The target is a dinitrogenase iron-molybdenum cofactor biosynthesis protein from the Terrabacteria group.

Target sequence: MKIAVSAQGKSVEAAVDPRFGRCPYLVIVDTATMDAEGMDNPGALAGTGAGVAAAQIAADAGAEAVITGVVGPHAFEALSSGKIRAYGPAKGSVRDAVEQFQAGQLGELQQPNAPLHAGDRRHLT

Starting nanobody, numbered sequentially along the chain: EVQLVESGGGLVQAGESLRLSCAASGSISSASWVGWYRQPPGKQREGVAAIIANDLEAYAESVKGRFAISKANAKNTVYLQMNSLRPEDTAVYYCKVLLRTREYWGQGTQVTVSS

Predicted structure:
Amino acid sequence: MKIAVSAQGKSVEAAVDPRFGRCPYLVIVDTATMDAEGMDNPGALAGTGAGVAAAQIAADAGAEAVITGVVGPHAFEALSSGKIRAYGPAKGSVRDAVEQFQAGQLGELQQPNAPLHAGDRRHLT
Amino acid sequence: EVQLVESGGGLVQAGESLRLSCAASGSISSASWVGWYRQPPGKQREGVAAIIANDLEAYAESVKGRFAISKANAKNTVYLQMNSLRPEDTAVYYCKVLLRTREYWGQGTQVTVSS
Repeated sequence: MKIAVSAQGKSVEAAVDPRFGRCPYLVIVDTATMDAEGMDNPGALAGTGAGVAAAQIAADAGAEAVITGVVGPHAFEALSSGKIRAYGPAKGSVRDAVEQFQAGQLGELQQPNAPLHAGDRRHLT
Repeated sequence: EVQLVESGGGLVQAGESLRLSCAASGSISSASWVGWYRQPPGKQREGVAAIIANDLEAYAESVKGRFAISKANAKNTVYLQMNSLRPEDTAVYYCKVLLRTREYWGQGTQVTVSS
């Protein structure tokens, strides 16, 4: 299956970014092969709708799950509409987070875990 | 595979405007996003502006209100209008698009803003 990890870099060695939507990168990992594709997340530049934009990018990449730290209400709705399950909060590297996911050690988020409009993007770029 | 060719860069004085163009060799209408990145001298590449699939425009704080991104899907072209240019806008500007999981980018166009 393909999973999207919110990340501070494009490789599996990069740290997980706890912010879904405002992370600078998404790393798409195929858990069957462990192949990874890092990509820019320009949704992080959005004033509003960053999480919805990131959810759309993950869905277009074919992700069936995301691994992250926090997910706001609109991002959670967008992920749910795309049948994408959210897992976290994750820490460590992208590689560490994927391994924890495969071991069943990351909890599935059943509801958003960040408030609406959490994190003013003006200081995040 | 899509090839991107940037144009419109050059040397200008502070306060002037430039319009960058990015011609794609194929359709960009289904791209998850189209955007502009820049690499200032001696610094890492940074995001400038993007249009994300639902026509959401996003801008770096440093360019907001001065730069405007647009795209013409019928022409497979992305534009960046850069107004009120400052010396700190000096960089190589790259057009980028994401189709599925694959990023495409060009060789870049140099923009130099003298004081």

All structures and binding outcomes here are computed, and none has been tested in the lab.

## Trial 1: A58P+R100D

The binder's Ala58, in CDR2, rests against target Leu45 and Ala46, while Arg100, in CDR3, grazes target Asp60 and Ala61. How do A58P+R100D affect the bound state?

It is predicted to be greatly destabilised, with no reliable placement of the binder. Proline may strain the backbone, or the new aspartate may repel target Asp60. The starting design remains the reference.

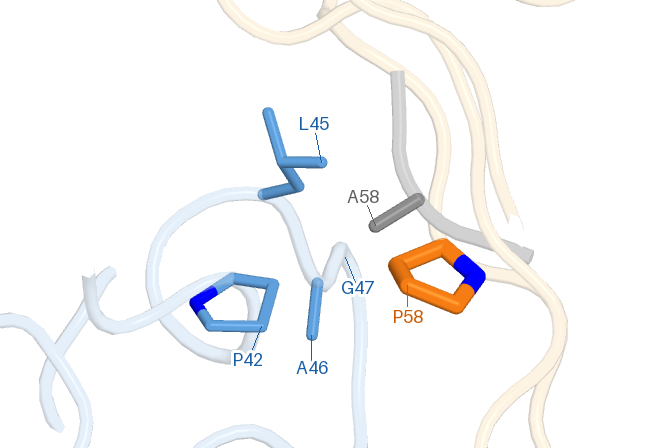
A58P beside target Leu45 and Ala46, with the old side chain gray, the new one orange and target residues blue. Throughout, dashed lines are the polar contacts of just the one model drawn; some don't hold up in repeat predictions, and the text doesn't count them.

## Trial 2: S32H+W33R

In CDR1, Ser32 hydrogen-bonds to target Asp60, and Trp33 lies against target Asp40, Pro42 and Ile57. With S32H+W33R, does the binder hold on differently?

Yes, its predicted hold is far weaker, and its position becomes uncertain. Arginine is probably a poor substitute for a broad ring on this partly greasy patch, though histidine may also contribute.

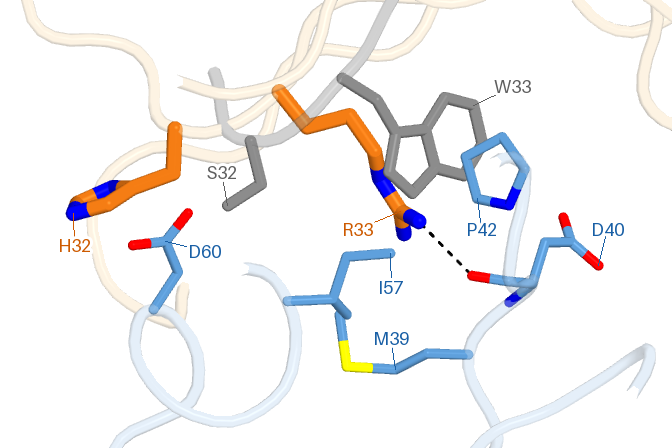
S32H and W33R near target Asp40, Pro42, Ile57 and Asp60.

## Trial 3: L98G+T101I

CDR3's Leu98 and Thr101 both touch target Met39, and Thr101 also meets Ala61. Would you keep L98G+T101I or drop it?

Keep it: predicted binding improves, and this becomes the reference. Gly98 makes no lasting contact, but Ile101 reaches Ile28 and Glu37 on the target's strands. Replacing a hydroxyl with hydrocarbon plausibly suits that surface, though the swaps are not tested separately here.

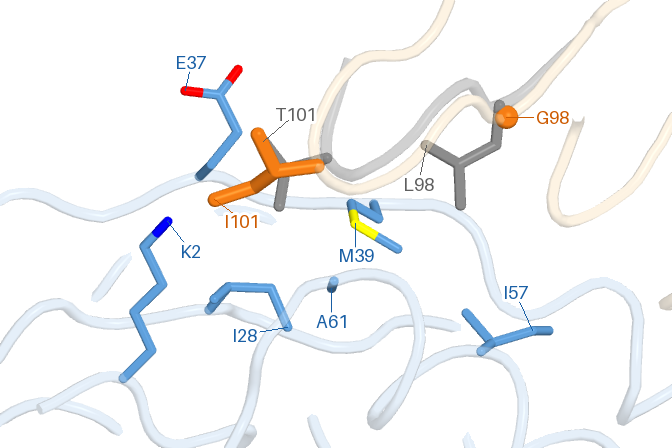
L98G and T101I with target Ile28, Glu37 and Met39.

## Trial 4: I52L+E103H

CDR2's Ile52 touches target Pro42, Ala53 and Ile57. CDR3's Glu103 forms a salt bridge with target Lys10, leans on Met39 and hydrogen-bonds to the backbone of Asp40, despite that residue's like charge. What do I52L+E103H do to the complex?

The modelled complex is much less stable. Leu52 retains only target Pro42, His103 only Met39, and the binder's Trp33 comes away from Asp40. Lost packing and lost polar bonds could both matter.

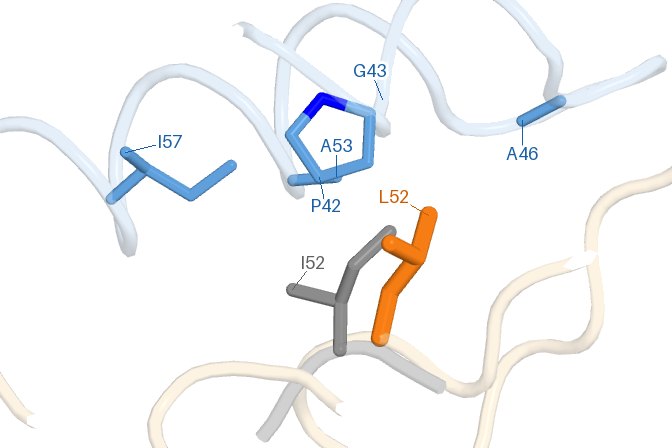
I52L among target Pro42, Ala53 and Ile57.

## Trial 5: Y59S+E103D

CDR2's Tyr59 only brushes target Leu45 and Arg121, while Glu103 pairs with target Lys10. Do Y59S+E103D change the binder's grip?

Not really; the prediction is about the same, and the reference stays. Ser59 still skims target Leu45, and Asp103 preserves the glutamate's contacts, including the salt bridge and backbone hydrogen bond. A shorter acid seems able to do the same job.

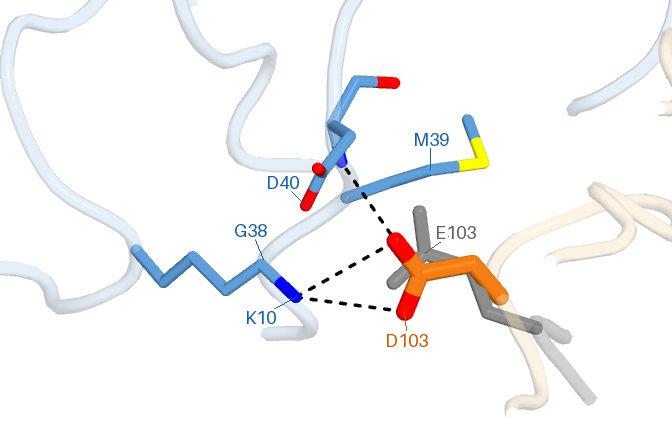
E103D with target Lys10, Met39 and Asp40.

## Trial 6: S32D+R100L

The binder's Ser32 bonds to target Asp60, and Arg100 sits at the fringe of target Met39, Asp60 and Ala61. Is S32D+R100L one to keep?

Drop it, as predicted binding suffers badly. Asp32 trades the hydrogen bond for a like charge beside target Asp60, Leu100 stays marginal, and the binder's framework Tyr37 loses its hydrogen bond to target Asp40. Repulsion is a likely cause, perhaps worsened by removing arginine's positive charge.

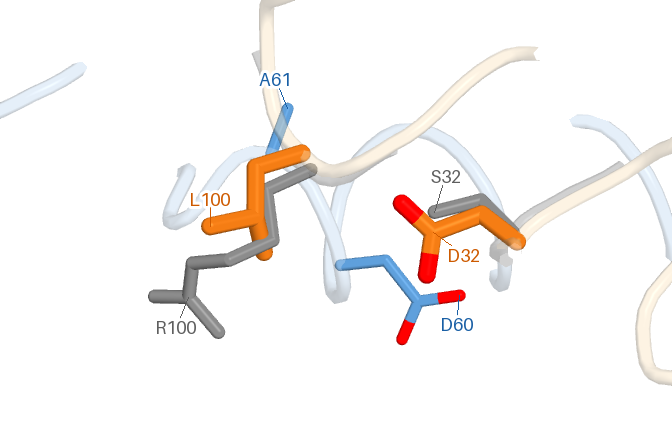
S32D and R100L near target Asp60 and Ala61.

## Trial 7: Y59H+E103Y

The binder's Tyr59 lightly touches target Leu45 and Arg121, and Glu103 engages target Lys10, Met39 and Asp40. How does the bound state respond to Y59H+E103Y?

It is predicted to be severely destabilised, with no trustworthy docking arrangement. Since position 59 has tolerated serine, suspicion falls on Tyr103, which is bulky and cannot form the salt bridge.

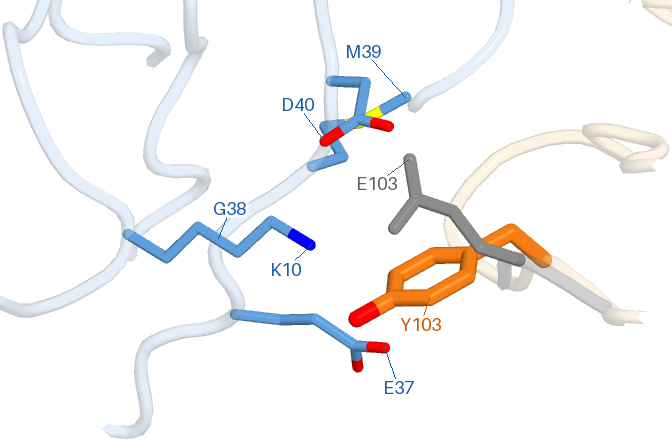
E103Y beside target Lys10, Met39 and Asp40.

## Trial 8: I101V+E103I

CDR3's Ile101 sits against target Ile28 and Glu37, and Glu103 bonds to target Lys10 and the Asp40 backbone. Does the binder hold differently with I101V+E103I?

Yes, it is expected to hold far less well. Val101 keeps the isoleucine's partners and adds target Ala61, whereas Ile103 touches only Met39. That points to the missing polar bonds at 103 as the larger cost.

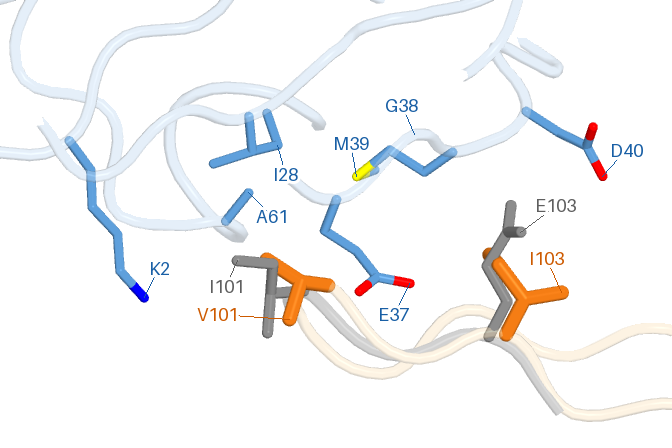
I101V and E103I with target Ile28, Glu37, Met39 and Ala61.

## Trial 9: R102L+E103N

CDR3's Arg102 has no regular partner on the target, while Glu103 beside it pairs with target Lys10. Keep R102L+E103N, or drop it?

Drop it; computed binding falls sharply. Leu102 finds no partner either. Asn103 retains the hydrogen bond to target Asp40's backbone but loses Lys10 and Met39, and the binder's Tyr37 no longer bonds to Asp40. The contrast with aspartate suggests that charge matters at 103.

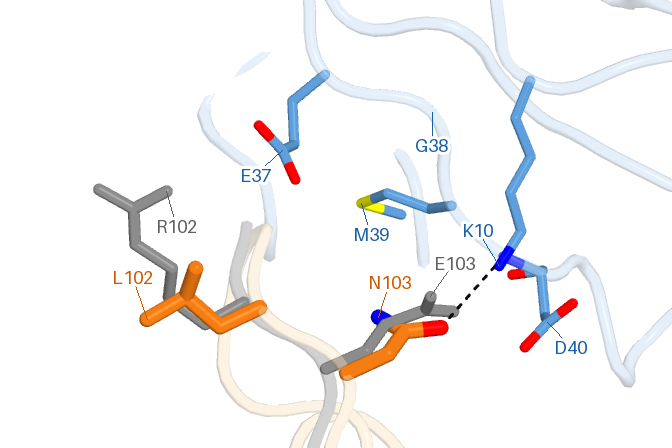
R102L and E103N near target Lys10, Glu37 and Asp40.

## Trial 10: I52M+G98L

The binder's Ile52 contacts target Pro42, Ala53 and Ile57, while Gly98 has no persistent contact. How would you describe the effect of I52M+G98L on the bound state?

It is predicted to be stabilised, making this the new reference. Met52 keeps the isoleucine's partners and adds target Gly43, and the restored Leu98 meets Met39 again. The binder's Trp33 gains a hydrogen bond to target Asp40's backbone and Leu56 settles against target Ala46 and Gly49, although Tyr37 loses some packing. Flexible methionine may fit better between the target's helices, but leucine's return could matter as much.

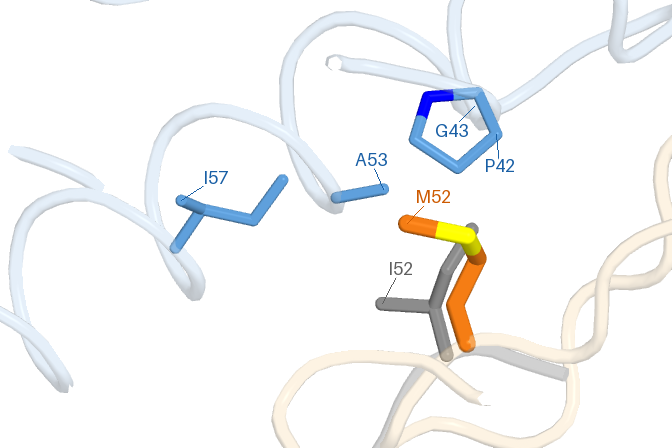
I52M among target Pro42, Gly43, Ala53 and Ile57.

## Trial 11: D55I+L98Y

CDR2's Asp55 does not consistently touch the target, and CDR3's Leu98 rests on target Met39. Do D55I+L98Y alter the binder's hold?

Yes, the predicted hold is much weaker, with no convincing binding position. Tyrosine may be too large for the space by target Met39, though losing Asp55 could also disturb its loop.

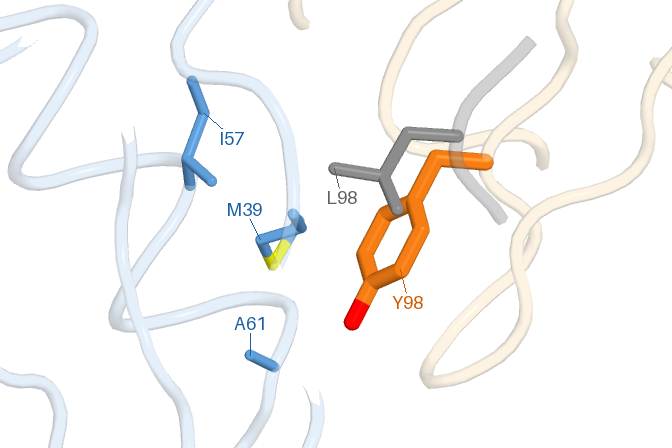
L98Y next to target Met39, Ile57 and Ala61.

## Trial 12: S32D+A58E

The binder's Ser32 hydrogen-bonds to target Asp60, and Ala58 nestles against target Leu45 and Ala46. Would you carry S32D+A58E forward?

No, predicted binding is far worse, and the binder cannot be placed reliably. Asp32 probably repels target Asp60, as trial 6 suggested, and Glu58 brings bulk and charge to a nonpolar spot.

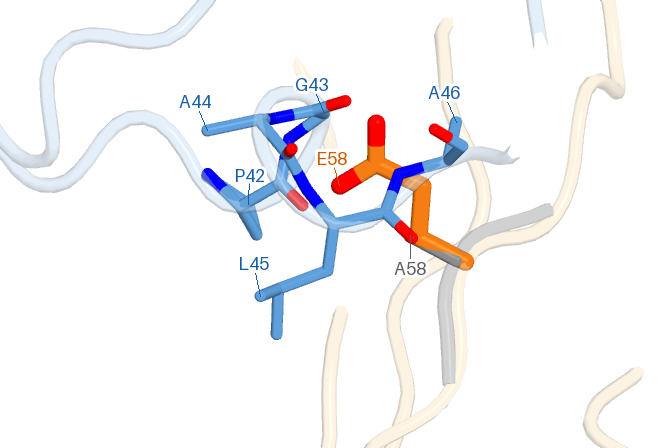
A58E, laid onto the earlier design's pose, near target Leu45 and Ala46.

## Trial 13: A53V+I101G

CDR2's Ala53 skims target Gln56, while Ile101 now covers target Ile28, Glu37, Met39 and Ala61. What happens to the complex with A53V+I101G?

It is strongly destabilised in the model. Val53 makes firmer contact with target Gln56, but Gly101 hardly reaches the surface, and the binder's Trp33 and Tyr37 lose their hydrogen bonds to target Asp40. Stripping away the side chain at 101 probably removes an anchor.

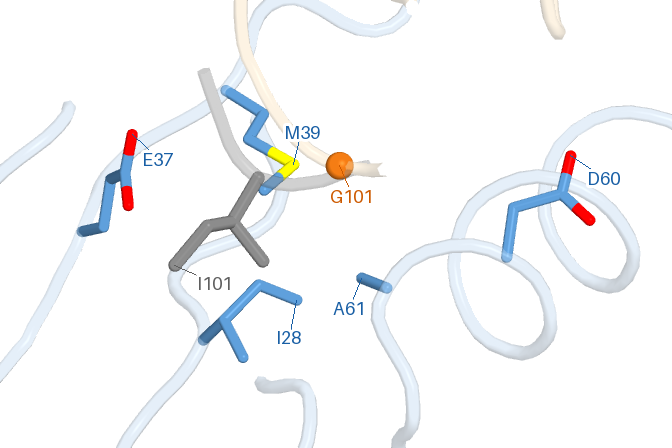
I101G facing target Ile28, Glu37, Met39 and Ala61.

## Trial 14: N54G+E103P

CDR2's Asn54 grazes target Val52, and Glu103 bonds to target Lys10 and the Asp40 backbone. With N54G+E103P, is the grip any different?

Yes, it is predicted to be far looser, and the binding arrangement is unresolved. Proline removes the charge and constrains the backbone at 103, while glycine may make CDR2 floppier.

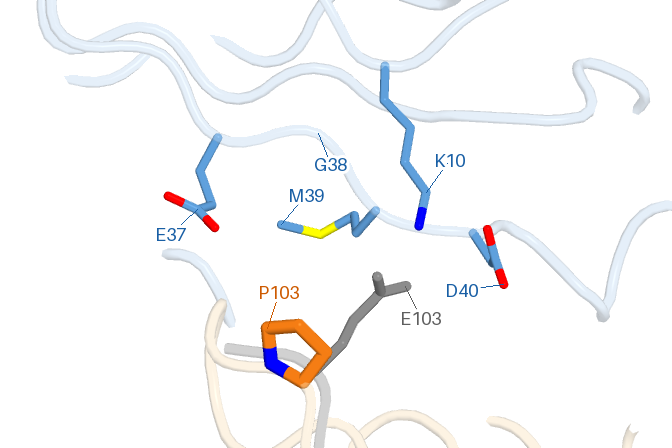
E103P, laid onto the earlier design's pose, near target Lys10, Met39 and Asp40.

## Trial 15: L56S+Y59W

In CDR2, Leu56 lies against target Ala46 and Gly49, and Tyr59 brushes target Leu45. Would you keep or drop L56S+Y59W?

Either way, predicted binding hardly shifts, so the reference stands. Ser56 hydrogen-bonds to target Thr48's backbone, the binder's Asn54 bonds to target Gly49's backbone, and Trp59 remains peripheral. These polar bonds may offset the packing lost at 56 and between Met52 and target Ile57.

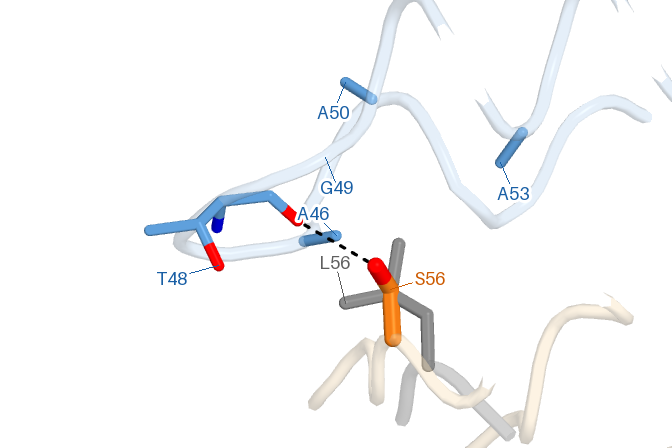
L56S beside target Ala46, Thr48 and Gly49.

## Trial 16: N54S+L98F

The binder's Asn54 just reaches target Val52, and Leu98 leans on target Met39. How does the bound state fare with N54S+L98F?

It is predicted to be much less stable, with no dependable placement. As with tyrosine, a rigid ring at 98 may crowd target Met39, although Ser54 cannot be cleared of blame.

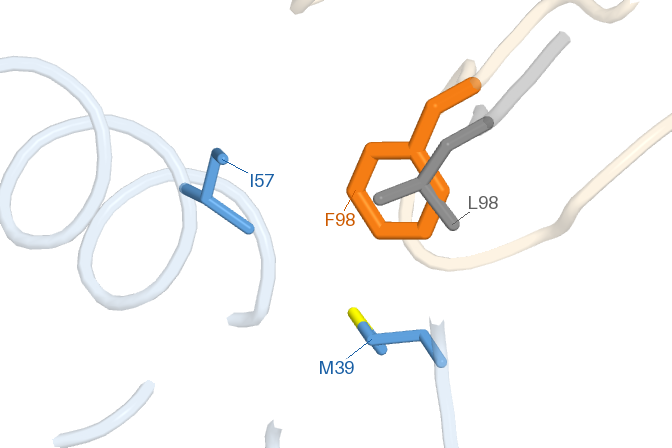
L98F with target Met39 and Ile57.

## Trial 17: L56R+K96N

The binder's Leu56 touches target Ala46 and Gly49, and CDR3's Lys96 forms a salt bridge with target Asp40 while sitting near Lys10's like charge. Do L56R+K96N change how well it holds?

Yes, the modelled hold weakens greatly and the binder shifts. Neither new residue keeps a stable contact, and the binder's Trp33 and Tyr37 lose their hydrogen bonds to target Asp40. The lost salt bridge is a likely cause, though arginine may also be too bulky where serine fitted.

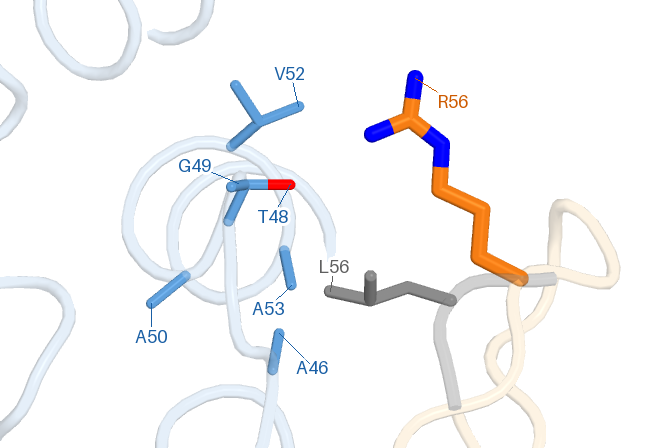
L56R near target Ala46, Thr48 and Gly49.

## Trial 18: A50E+L98F

CDR2's Ala50 sits against target Pro42, and Leu98 against target Met39. Should A50E+L98F stay or go?

It goes: predicted binding is far poorer, and no clear binding position emerges. Glutamate would push a charge against nonpolar Pro42, and phenylalanine may again be too bulky, so either could be responsible.

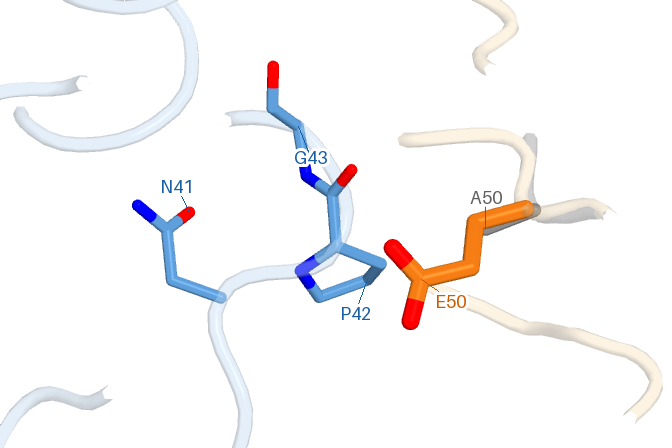
A50E, laid onto the earlier design's pose, beside target Asn41, Pro42 and Gly43.

## Trial 19: N54I+I101K

The binder's Asn54 lightly touches target Val52, while Ile101 spans target Ile28, Glu37, Met39 and Ala61. What is the impact of N54I+I101K on the complex?

The computed complex is heavily destabilised. Ile54 presses against target Val52, but Lys101 keeps only Ala61, and the binder's Trp33 loses its bond to target Asp40's backbone. Lysine forms no salt bridge with the nearby acids, so it seems to give up packing for little return.

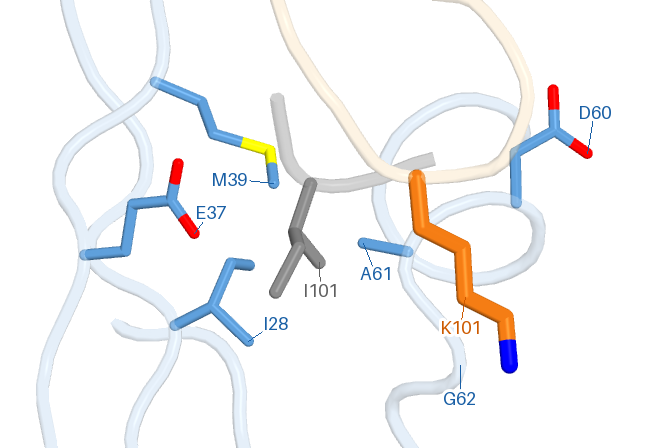
I101K near target Ile28, Glu37, Met39 and Ala61.

## What this target wants

The best design is the reference from trial 10. It differs from the start by I52M+T101I, and has a confidently modelled interface and far better predicted binding.

Final sequence: EVQLVESGGGLVQAGESLRLSCAASGSISSASWVGWYRQPPGKQREGVAAIMANDLEAYAESVKGRFAISKANAKNTVYLQMNSLRPEDTAVYYCKVLLRIREYWGQGTQVTVSS

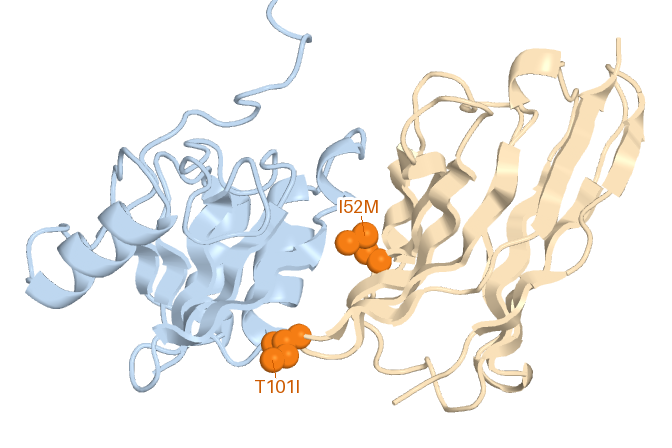
The final complex, with the target pale blue, the binder pale orange and side chains that differ from the start as orange spheres.

The predictions favor a polar network around target Asp40, with hydrogen bonds from the binder's Trp33 and Tyr37 and a salt bridge from Lys96. They favor an acid at 103, glutamate or aspartate, to pair with target Lys10, and a small hydrogen-bond donor at 32 for target Asp60. In the final model, Arg102 also pairs with target Glu37.

Around that network, the models prefer close nonpolar packing: Trp33 and Met52 against target Pro42 and Ile57, alanines at 50 and 58, Leu98 on target Met39, and Ile101 across the patch by target Ile28. Position 59 seems permissive, and 56 accepts leucine or serine.

Since swaps came in pairs, individual blame remains an inference. Still, the predictions argue against losing the acid at 103 or the lysine at 96, adding an acid at 32, putting aromatic rings at 98, crowding or charging positions 50 and 58, and placing glycine or lysine at 101.